Designing an antibody against Cyanophora acyl carrier protein

The target, acyl carrier protein from Cyanophora: MSLSEQAILEQDKNIVSNIVQDILCEQISIEKTELNLDLYIYEDLKIDSLDLVEIIKQIEEKFDIKIDDSKILYMNTLEEFIDFTLQTIYMKHGFEYLQNKQF

The starting antibody Fv, numbered sequentially along each chain: VH: QVQLQESGPGLVKPSETLSLTCTVSGYSDNGNFYINWIRQPFGKGLEWMGYIRSSGSTIFNPSLKNRVTISRDTSKNQFSLKLSSVTAADTAVYYCARSVLIGRFSYWGQGTTVTVSS VL: DIQMTQSPSSLSASVGDRVTITCRASQDIVDALNWYQQKPGKAPKLLIYYASNLESGVPSRFSGSGSGTDYTFTISSLQPEDIATYFCQQYLSRPLTFGGGTKLEIK

Predicted complex (target, then binder):
Amino acid sequence: MSLSEQAILEQDKNIVSNIVQDILCEQISIEKTELNLDLYIYEDLKIDSLDLVEIIKQIEEKFDIKIDDSKILYMNTLEEFIDFTLQTIYMKHGFEYLQNKQF
Amino acid sequence: QVQLQESGPGLVKPSETLSLTCTVSGYSDNGNFYINWIRQPFGKGLEWMGYIRSSGSTIFNPSLKNRVTISRDTSKNQFSLKLSSVTAADTAVYYCARSVLIGRFSYWGQGTTVTVSS
Amino acid sequence: DIQMTQSPSSLSASVGDRVTITCRASQDIVDALNWYQQKPGKAPKLLIYYASNLESGVPSRFSGSGSGTDYTFTISSLQPEDIATYFCQQYLSRPLTFGGGTKLEIK
Repeated sequence: MSLSEQAILEQDKNIVSNIVQDILCEQISIEKTELNLDLYIYEDLKIDSLDLVEIIKQIEEKFDIKIDDSKILYMNTLEEFIDFTLQTIYMKHGFEYLQNKQF
Repeated sequence: QVQLQESGPGLVKPSETLSLTCTVSGYSDNGNFYINWIRQPFGKGLEWMGYIRSSGSTIFNPSLKNRVTISRDTSKNQFSLKLSSVTAADTAVYYCARSVLIGRFSYWGQGTTVTVSS
Repeated sequence: DIQMTQSPSSLSASVGDRVTITCRASQDIVDALNWYQQKPGKAPKLLIYYASNLESGVPSRFSGSGSGTDYTFTISSLQPEDIATYFCQQYLSRPLTFGGGTKLEIK
């Protein structure tokens, strides 16, 4: 991986992380300072199935993607969730998509 | 280009603490990333030892029974591995590796050999 | 811990041959699997991530496939420079774990 490709990946992960955390905080009424990437989504944040459906819907709308429900349920930590989202974005839109967006 | 280099003593006595440094260059310190430590005993497979995030939080392999510490010197862009109470089973090549996505080790150091012997 | 069982442990093939290496995970890893190449005296090099995606700059003769617990790495036409040990690695859960490796030699 080239230096520019790794720098792009780092910037893109930061963009997705910030947006996903904002969506989470709004949906479950917590402060962003209460989040860290090691948190277990289901055990630590206690997100129920209705919250998860709404969070996924908002992420899908924000990034114009479809998240595979059968795979996302295996993502245990917030960071795994963010990484899967980023990977889904790249699979649909390509590597340049997030750099071309206003973030 | 991102470059990583491991350094430290090549010989460590049993029961002592193995101490290694990973020096990282050629990248911006503005994102979320990990520095991982991975070791390879001679003729054997790879064992992930743990990581430190750019934020400073750490996760270690439970198989190392709390003998491992990973830390960062922010003033020098250096990352340290300490492994306490070493035995001959800890003889290996030790690598540091940088990742942005968990588990995707795109950049590795050259590795440094540590022999545990009396 | 998720155990990765890699087979074969060693393999000898001729230039131009199709080479296949397999990894089995002890549980479903949902395509969270990478493949690395390690040449003697060198660090591993990432070839394939997320089961089937080629890392930038990796030749197209390398490919990955599979799902669930069973994953396959393929070299479509073996080249002399492909002499190496190959490792799979899961990243679904910590601790991150590697297969035992497959040593590939040219006949």

All structures and binding outcomes here are computed predictions, not measurements.

Q: Does heavy-chain N to H at position 32 cost us anything in binding?

A: No, predicted binding improves, and this variant becomes the baseline. In CDR-H1, asparagine only grazes target N14, whereas histidine's ring rests against target K13 and L37. The pose also shifts, giving heavy-chain Y34, Y51 and R53 new hydrogen bonds to target D83, E80 and T77, respectively, so the benefit may be partly indirect.

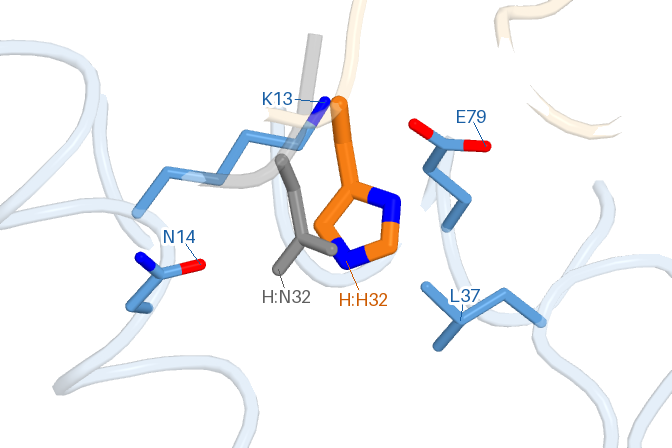
Heavy-chain N to H at position 32 (old side chain gray, new orange), with target K13, N14, L37 and E79 in blue. Throughout, dashed lines are the polar contacts of just the one model drawn; the text goes by what most predictions agree on, which may be fewer bonds.

Q: Does heavy-chain S to T at position 57 enhance binding?

A: No, it reduces modelled binding. Both side chains hydrogen-bond from CDR-H2 to target D38, and threonine adds packing there. The contacts do not explain the decline.

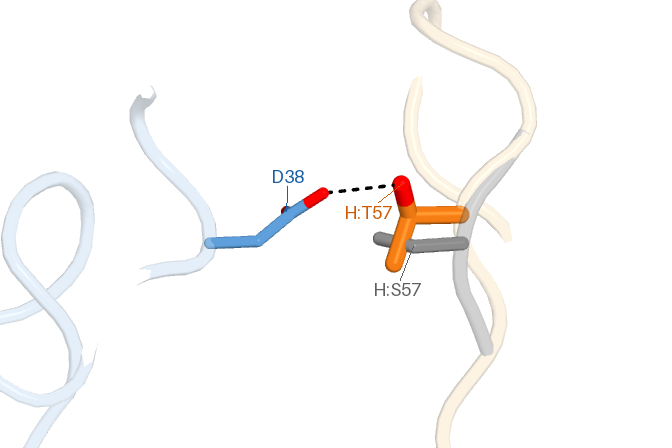
Heavy-chain S to T at position 57, with target D38.

Q: Do heavy-chain L to N at position 101 and I to L at position 102 improve recognition?

A: No, predicted recognition worsens sharply, with no reliable pose. In the baseline's CDR-H3, L101 lies against target L9, D83, L86 and Q87, and I102 against target E80, D83 and F84. Polar asparagine probably suits those leucines poorly, though either mutation could contribute.

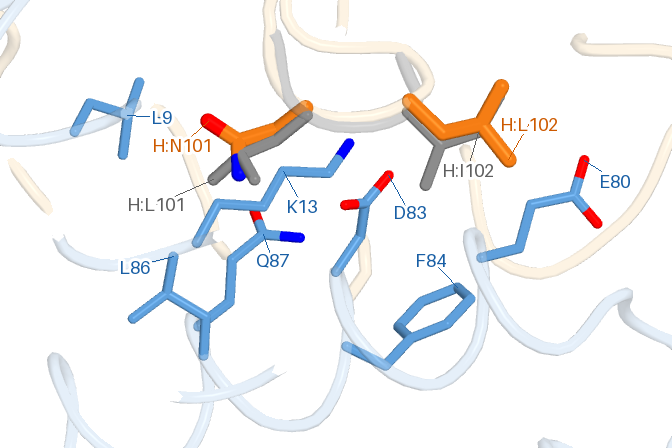
Heavy-chain L to N at 101 and I to L at 102, overlaid on the baseline pose near target L9, D83, F84 and L86.

Q: Is heavy-chain I to L at position 102 tolerated alone?

A: No, predicted affinity falls. Leucine keeps the backbone hydrogen bond to target D83 but loses contact with target F84, and light-chain L92 loses a backbone hydrogen bond to target N76. Isoleucine, which branches nearer the backbone, seems to fit better.

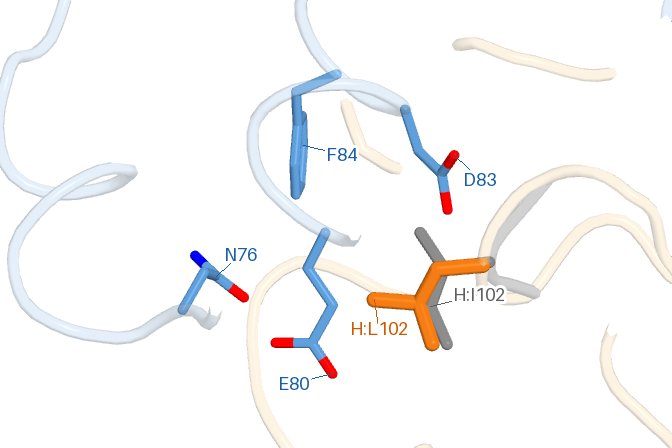
Heavy-chain I to L at position 102, with target N76, E80, D83 and F84.

Q: True or false: heavy-chain R to K at position 53, with light-chain V to I at position 30, binds less tightly than the baseline.

A: False; it is predicted to bind more tightly, and both mutations carry forward. In CDR-H2, lysine retains arginine's salt bridges to target D38 and E79 but gives up target T77 and E80. In CDR-L1, valine touches target D69, while the larger isoleucine meets target D68, S70 and K71, with a backbone hydrogen bond to K71. That broader contact may help, but the credit cannot be divided.

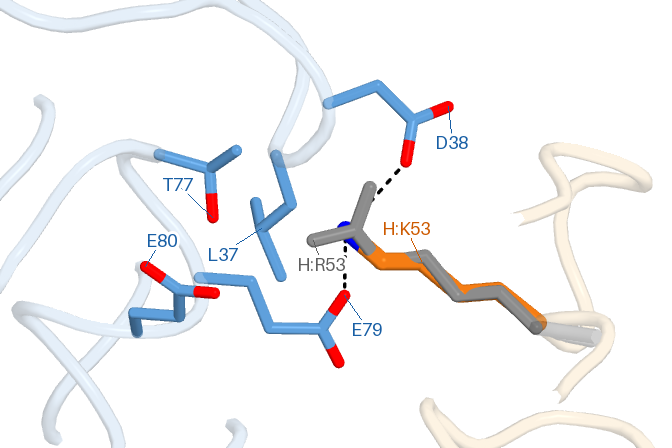
Heavy-chain R to K at position 53, with target D38, T77, E79 and E80.

Q: Heavy-chain I to P at position 102, with light-chain E to Q at position 55: keep, cut, or indifferent?

A: Cut; modelled binding drops steeply, and no dependable pose emerges. Proline lacks a backbone NH, so it would probably break I102's hydrogen bond to target D83. Light-chain E55, in CDR-L2, only brushes target M1, making it the less likely cause.

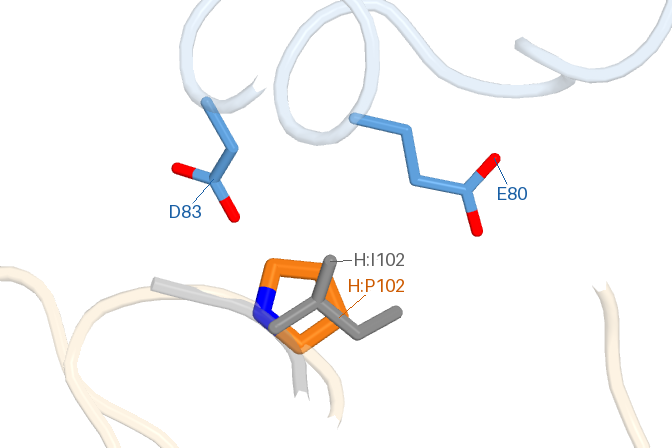
Heavy-chain I to P at position 102, overlaid on the baseline pose with target E80 and D83.

Q: Does heavy-chain G to Q at position 31 cost us anything?

A: Yes, a great deal of predicted binding. Neither residue holds a steady target contact, so the contacts offer no explanation. CDR-H1 may need a backbone shape that glycine adopts more easily.

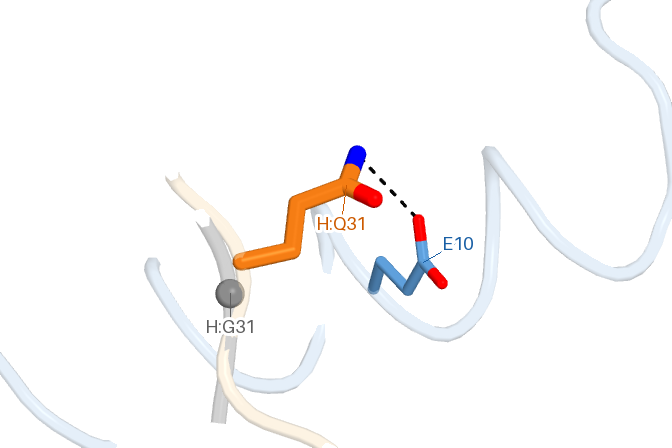
Heavy-chain G to Q at position 31, with target E10.

Q: Do heavy-chain L to V at position 101 and light-chain Y to L at position 50 enhance binding?

A: No, computed binding falls heavily, and the pose is uncertain. Valine may be too short to span target L9, D83, L86 and Q87 as L101 does. In CDR-L2, Y50 contacts target M91 and hydrogen-bonds to target K71, a bond leucine's side chain cannot make. Either loss could matter.

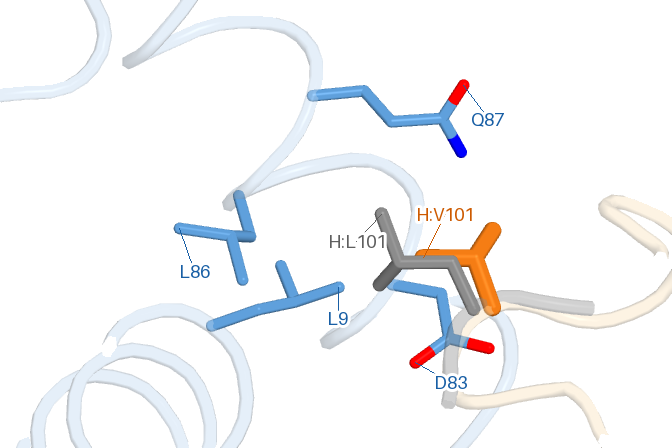
Heavy-chain L to V at position 101, overlaid on the baseline pose with target L9, D83, L86 and Q87.

Q: Does light-chain I to L at position 30 improve recognition?

A: No, predicted recognition is much worse, without a trustworthy pose. Isoleucine nestles against target D68, S70 and K71. It shares a branched beta carbon with the original valine and leucine does not, suggesting that shape matters beyond hydrophobicity.

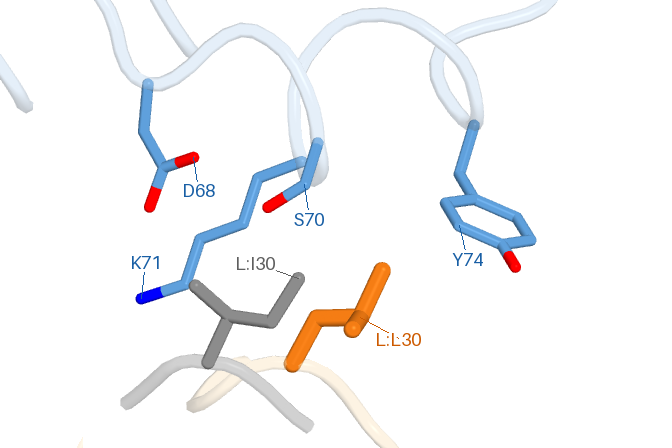
Light-chain I to L at position 30, with target D68, S70, K71 and Y74.

Q: Are light-chain N to L at position 53 and S to Y at position 56 tolerated?

A: Yes, predicted affinity even improves, giving a new baseline. In CDR-L2, asparagine touches only target M91, while leucine also reaches target Y90, a sensible match for two largely nonpolar side chains. Tyrosine trades serine's hydrogen bond to target E5 for packing against it. Either mutation could supply the gain.

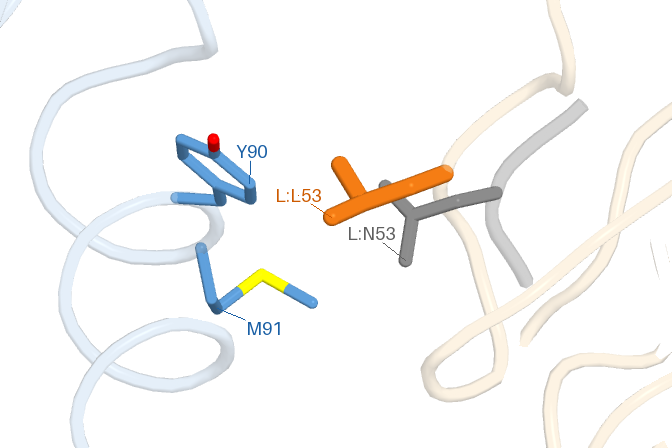
Light-chain N to L at position 53, with target Y90 and M91.

Q: True or false: heavy-chain Y to F at position 34, with light-chain S to D at position 52, binds less tightly.

A: True, far less tightly in the prediction, which settles on no clear pose. In CDR-H1, Y34 leans on target E79 and hydrogen-bonds to target D83, and phenylalanine lacks that hydroxyl. Light-chain S52, in CDR-L2, skims target M91, and aspartate adds negative charge near an acidic target. Both mutations are plausible causes.

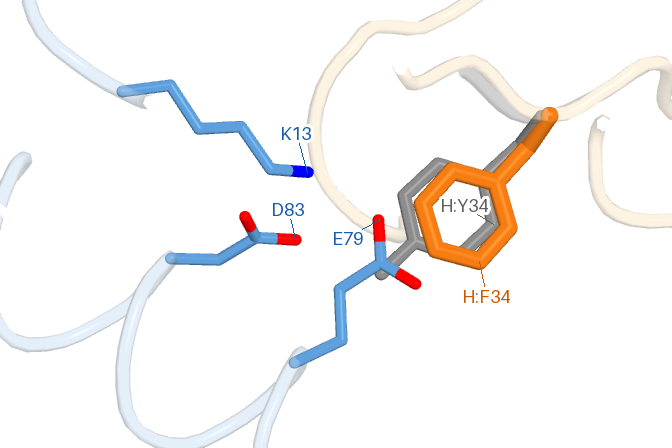
Heavy-chain Y to F at position 34, overlaid on the baseline pose with target K13, E79 and D83.

Q: What is the call on combining heavy-chain S to T at position 57 and I to L at position 102?

A: Cut; predicted binding worsens, as with each alone. Threonine turns a faint contact with target D38 into a hydrogen bond, but leucine loses isoleucine's packing on target E80 and backbone bond to target D83, which it now only grazes.

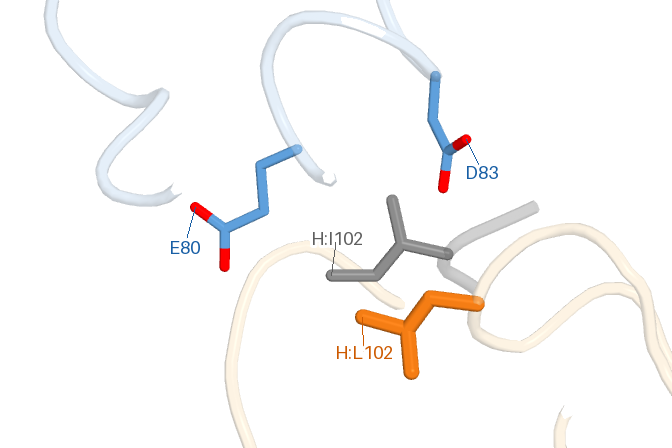
Heavy-chain I to L at position 102, with target E80 and D83.

Q: Do heavy-chain D to N at position 29 and S to E at position 106 cost us anything?

A: No cost; modelled binding holds, and the baseline stays. Position 29, in CDR-H1, has no lasting target contact either way. In CDR-H3, serine has none and glutamate just brushes target L9. Both seem peripheral.

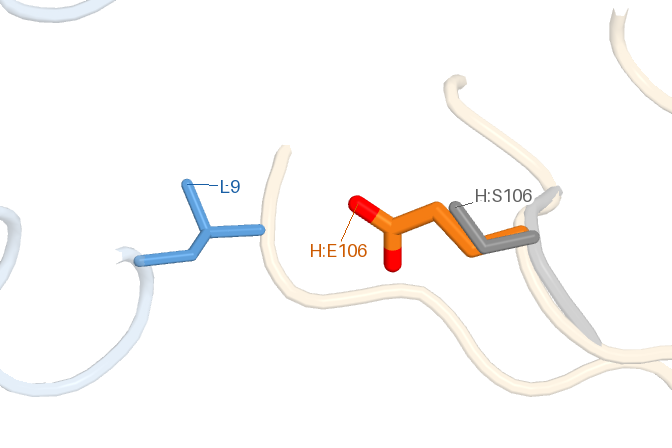
Heavy-chain S to E at position 106, with target L9.

Q: Do heavy-chain V to A at position 100 and R to K at position 104 enhance binding?

A: No, they greatly reduce predicted binding. In CDR-H3, valine packs against target L9, E10 and K13. Alanine keeps the backbone hydrogen bond to K13 but packs only against L9. Position 104 grazes target L9 either way, so the smaller side chain at 100 is the likelier cause.

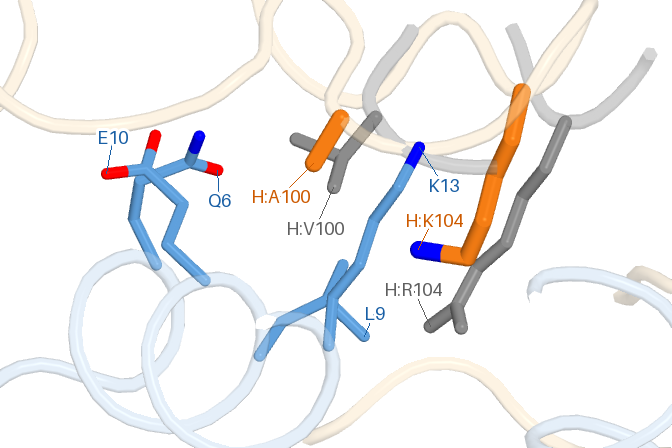
Heavy-chain V to A at 100 and R to K at 104, with target Q6, L9, E10 and K13.

Q: Do heavy-chain Y to W at position 107 and light-chain L to F at position 92 improve recognition?

A: No, computed recognition worsens. In CDR-H3, tryptophan adds packing on target M1 but loses tyrosine's hydrogen bond to target Q6. In CDR-L3, phenylalanine meets target M75 instead of leucine's partner, Y74. Light-chain I30 and Y50 also lose their hydrogen bonds to target K71, so the extra bulk may unsettle neighbors.

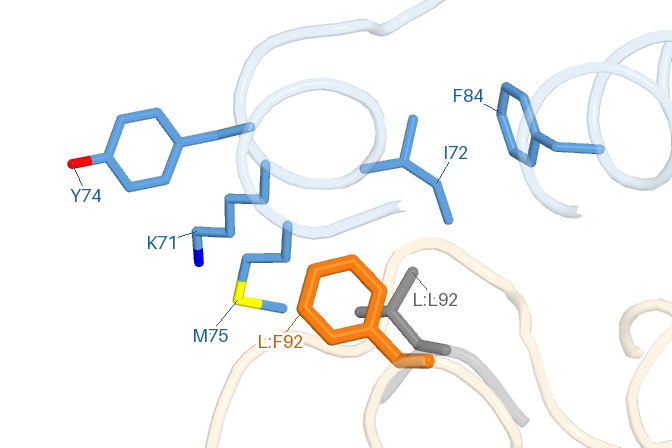
Light-chain L to F at position 92, with target K71, Y74 and M75.

Q: Are light-chain S to T at position 52 and L to N at position 92 tolerated?

A: No, much predicted affinity is lost. Position 52 still skims target M91, but asparagine gives up leucine's contact with target Y74 and finds no steady partner. Both replacements at 92 lose that ring, hinting that it matters, although neither is tested alone.

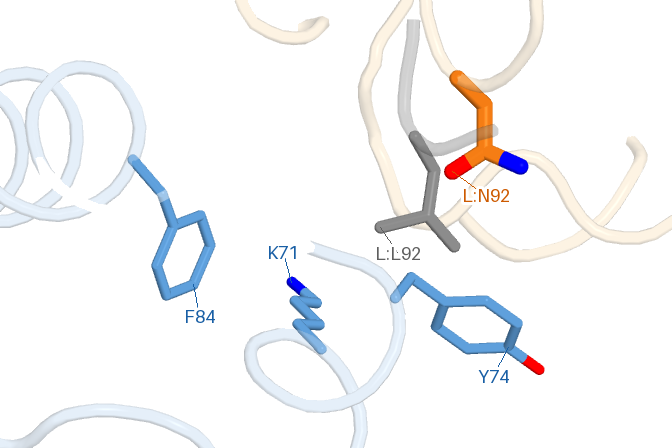
Light-chain L to N at position 92, with target K71, Y74 and F84.

Q: True or false: light-chain E to Q at position 55 binds less tightly.

A: False; predicted binding is roughly equal, so the baseline stands. Glutamine hydrogen-bonds to target E5, where glutamate has no steady contact, while heavy-chain L101 loses touch with target L9. This result points to proline as the cause of the earlier pair's decline.

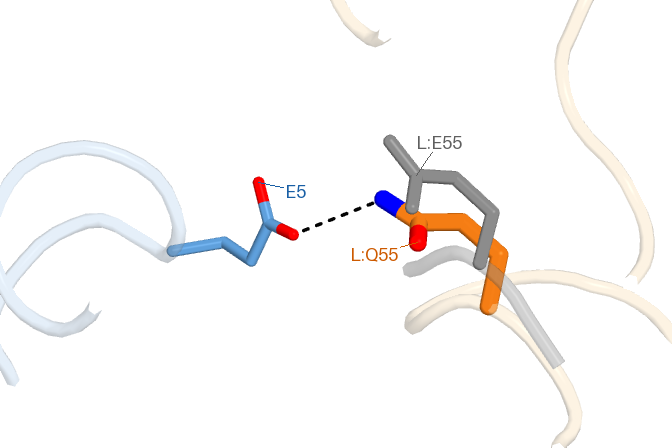
Light-chain E to Q at position 55, with target E5.

The best design carries heavy-chain H32 and K53 with light-chain I30, L53 and Y56. It is predicted to bind far better than the start, with a confidently modelled interface.

Its sequence: VH: QVQLQESGPGLVKPSETLSLTCTVSGYSDNGHFYINWIRQPFGKGLEWMGYIKSSGSTIFNPSLKNRVTISRDTSKNQFSLKLSSVTAADTAVYYCARSVLIGRFSYWGQGTTVTVSS VL: DIQMTQSPSSLSASVGDRVTITCRASQDIIDALNWYQQKPGKAPKLLIYYASLLEYGVPSRFSGSGSGTDYTFTISSLQPEDIATYFCQQYLSRPLTFGGGTKLEIK

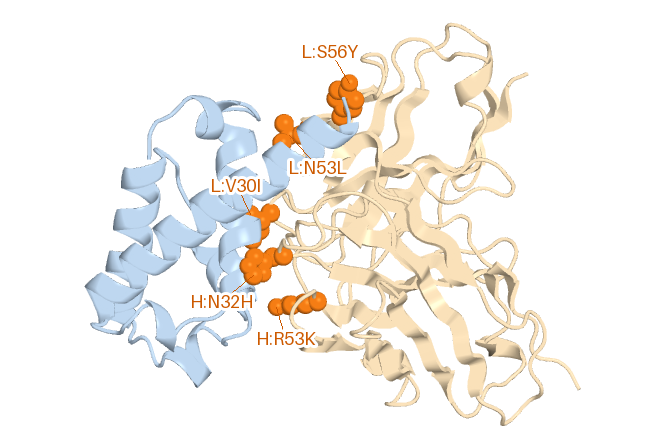
The final complex, target pale blue and binder pale orange, with mutated side chains as orange spheres.

The predictions favor a hydrophobic heavy-chain core of V100, L101 and I102 along the target helices bearing L9 and D83, with I102's backbone free to bond to D83. Around it, heavy-chain H32 offers a ring to target L37, and Y34 and Y107 offer hydroxyls to target D83 and Q6. Positive heavy-chain K53 pairs with target D38 and E79, and R98 with target E10.

On the light chain, they favor beta-branched I30 and hydrogen-bonding Y50 at target K71, leucines at 92 and 53 against target Y74 and Y90, and Y56 against target E5. Several of these preferences rest on paired mutations.

They disfavor shrinking the core or making it polar, replacing heavy-chain G31 with glutamine, and putting proline at heavy-chain 102. Even isoleucine to leucine is predicted to weaken binding at both sites tried, and an added contact alone does not ensure a gain.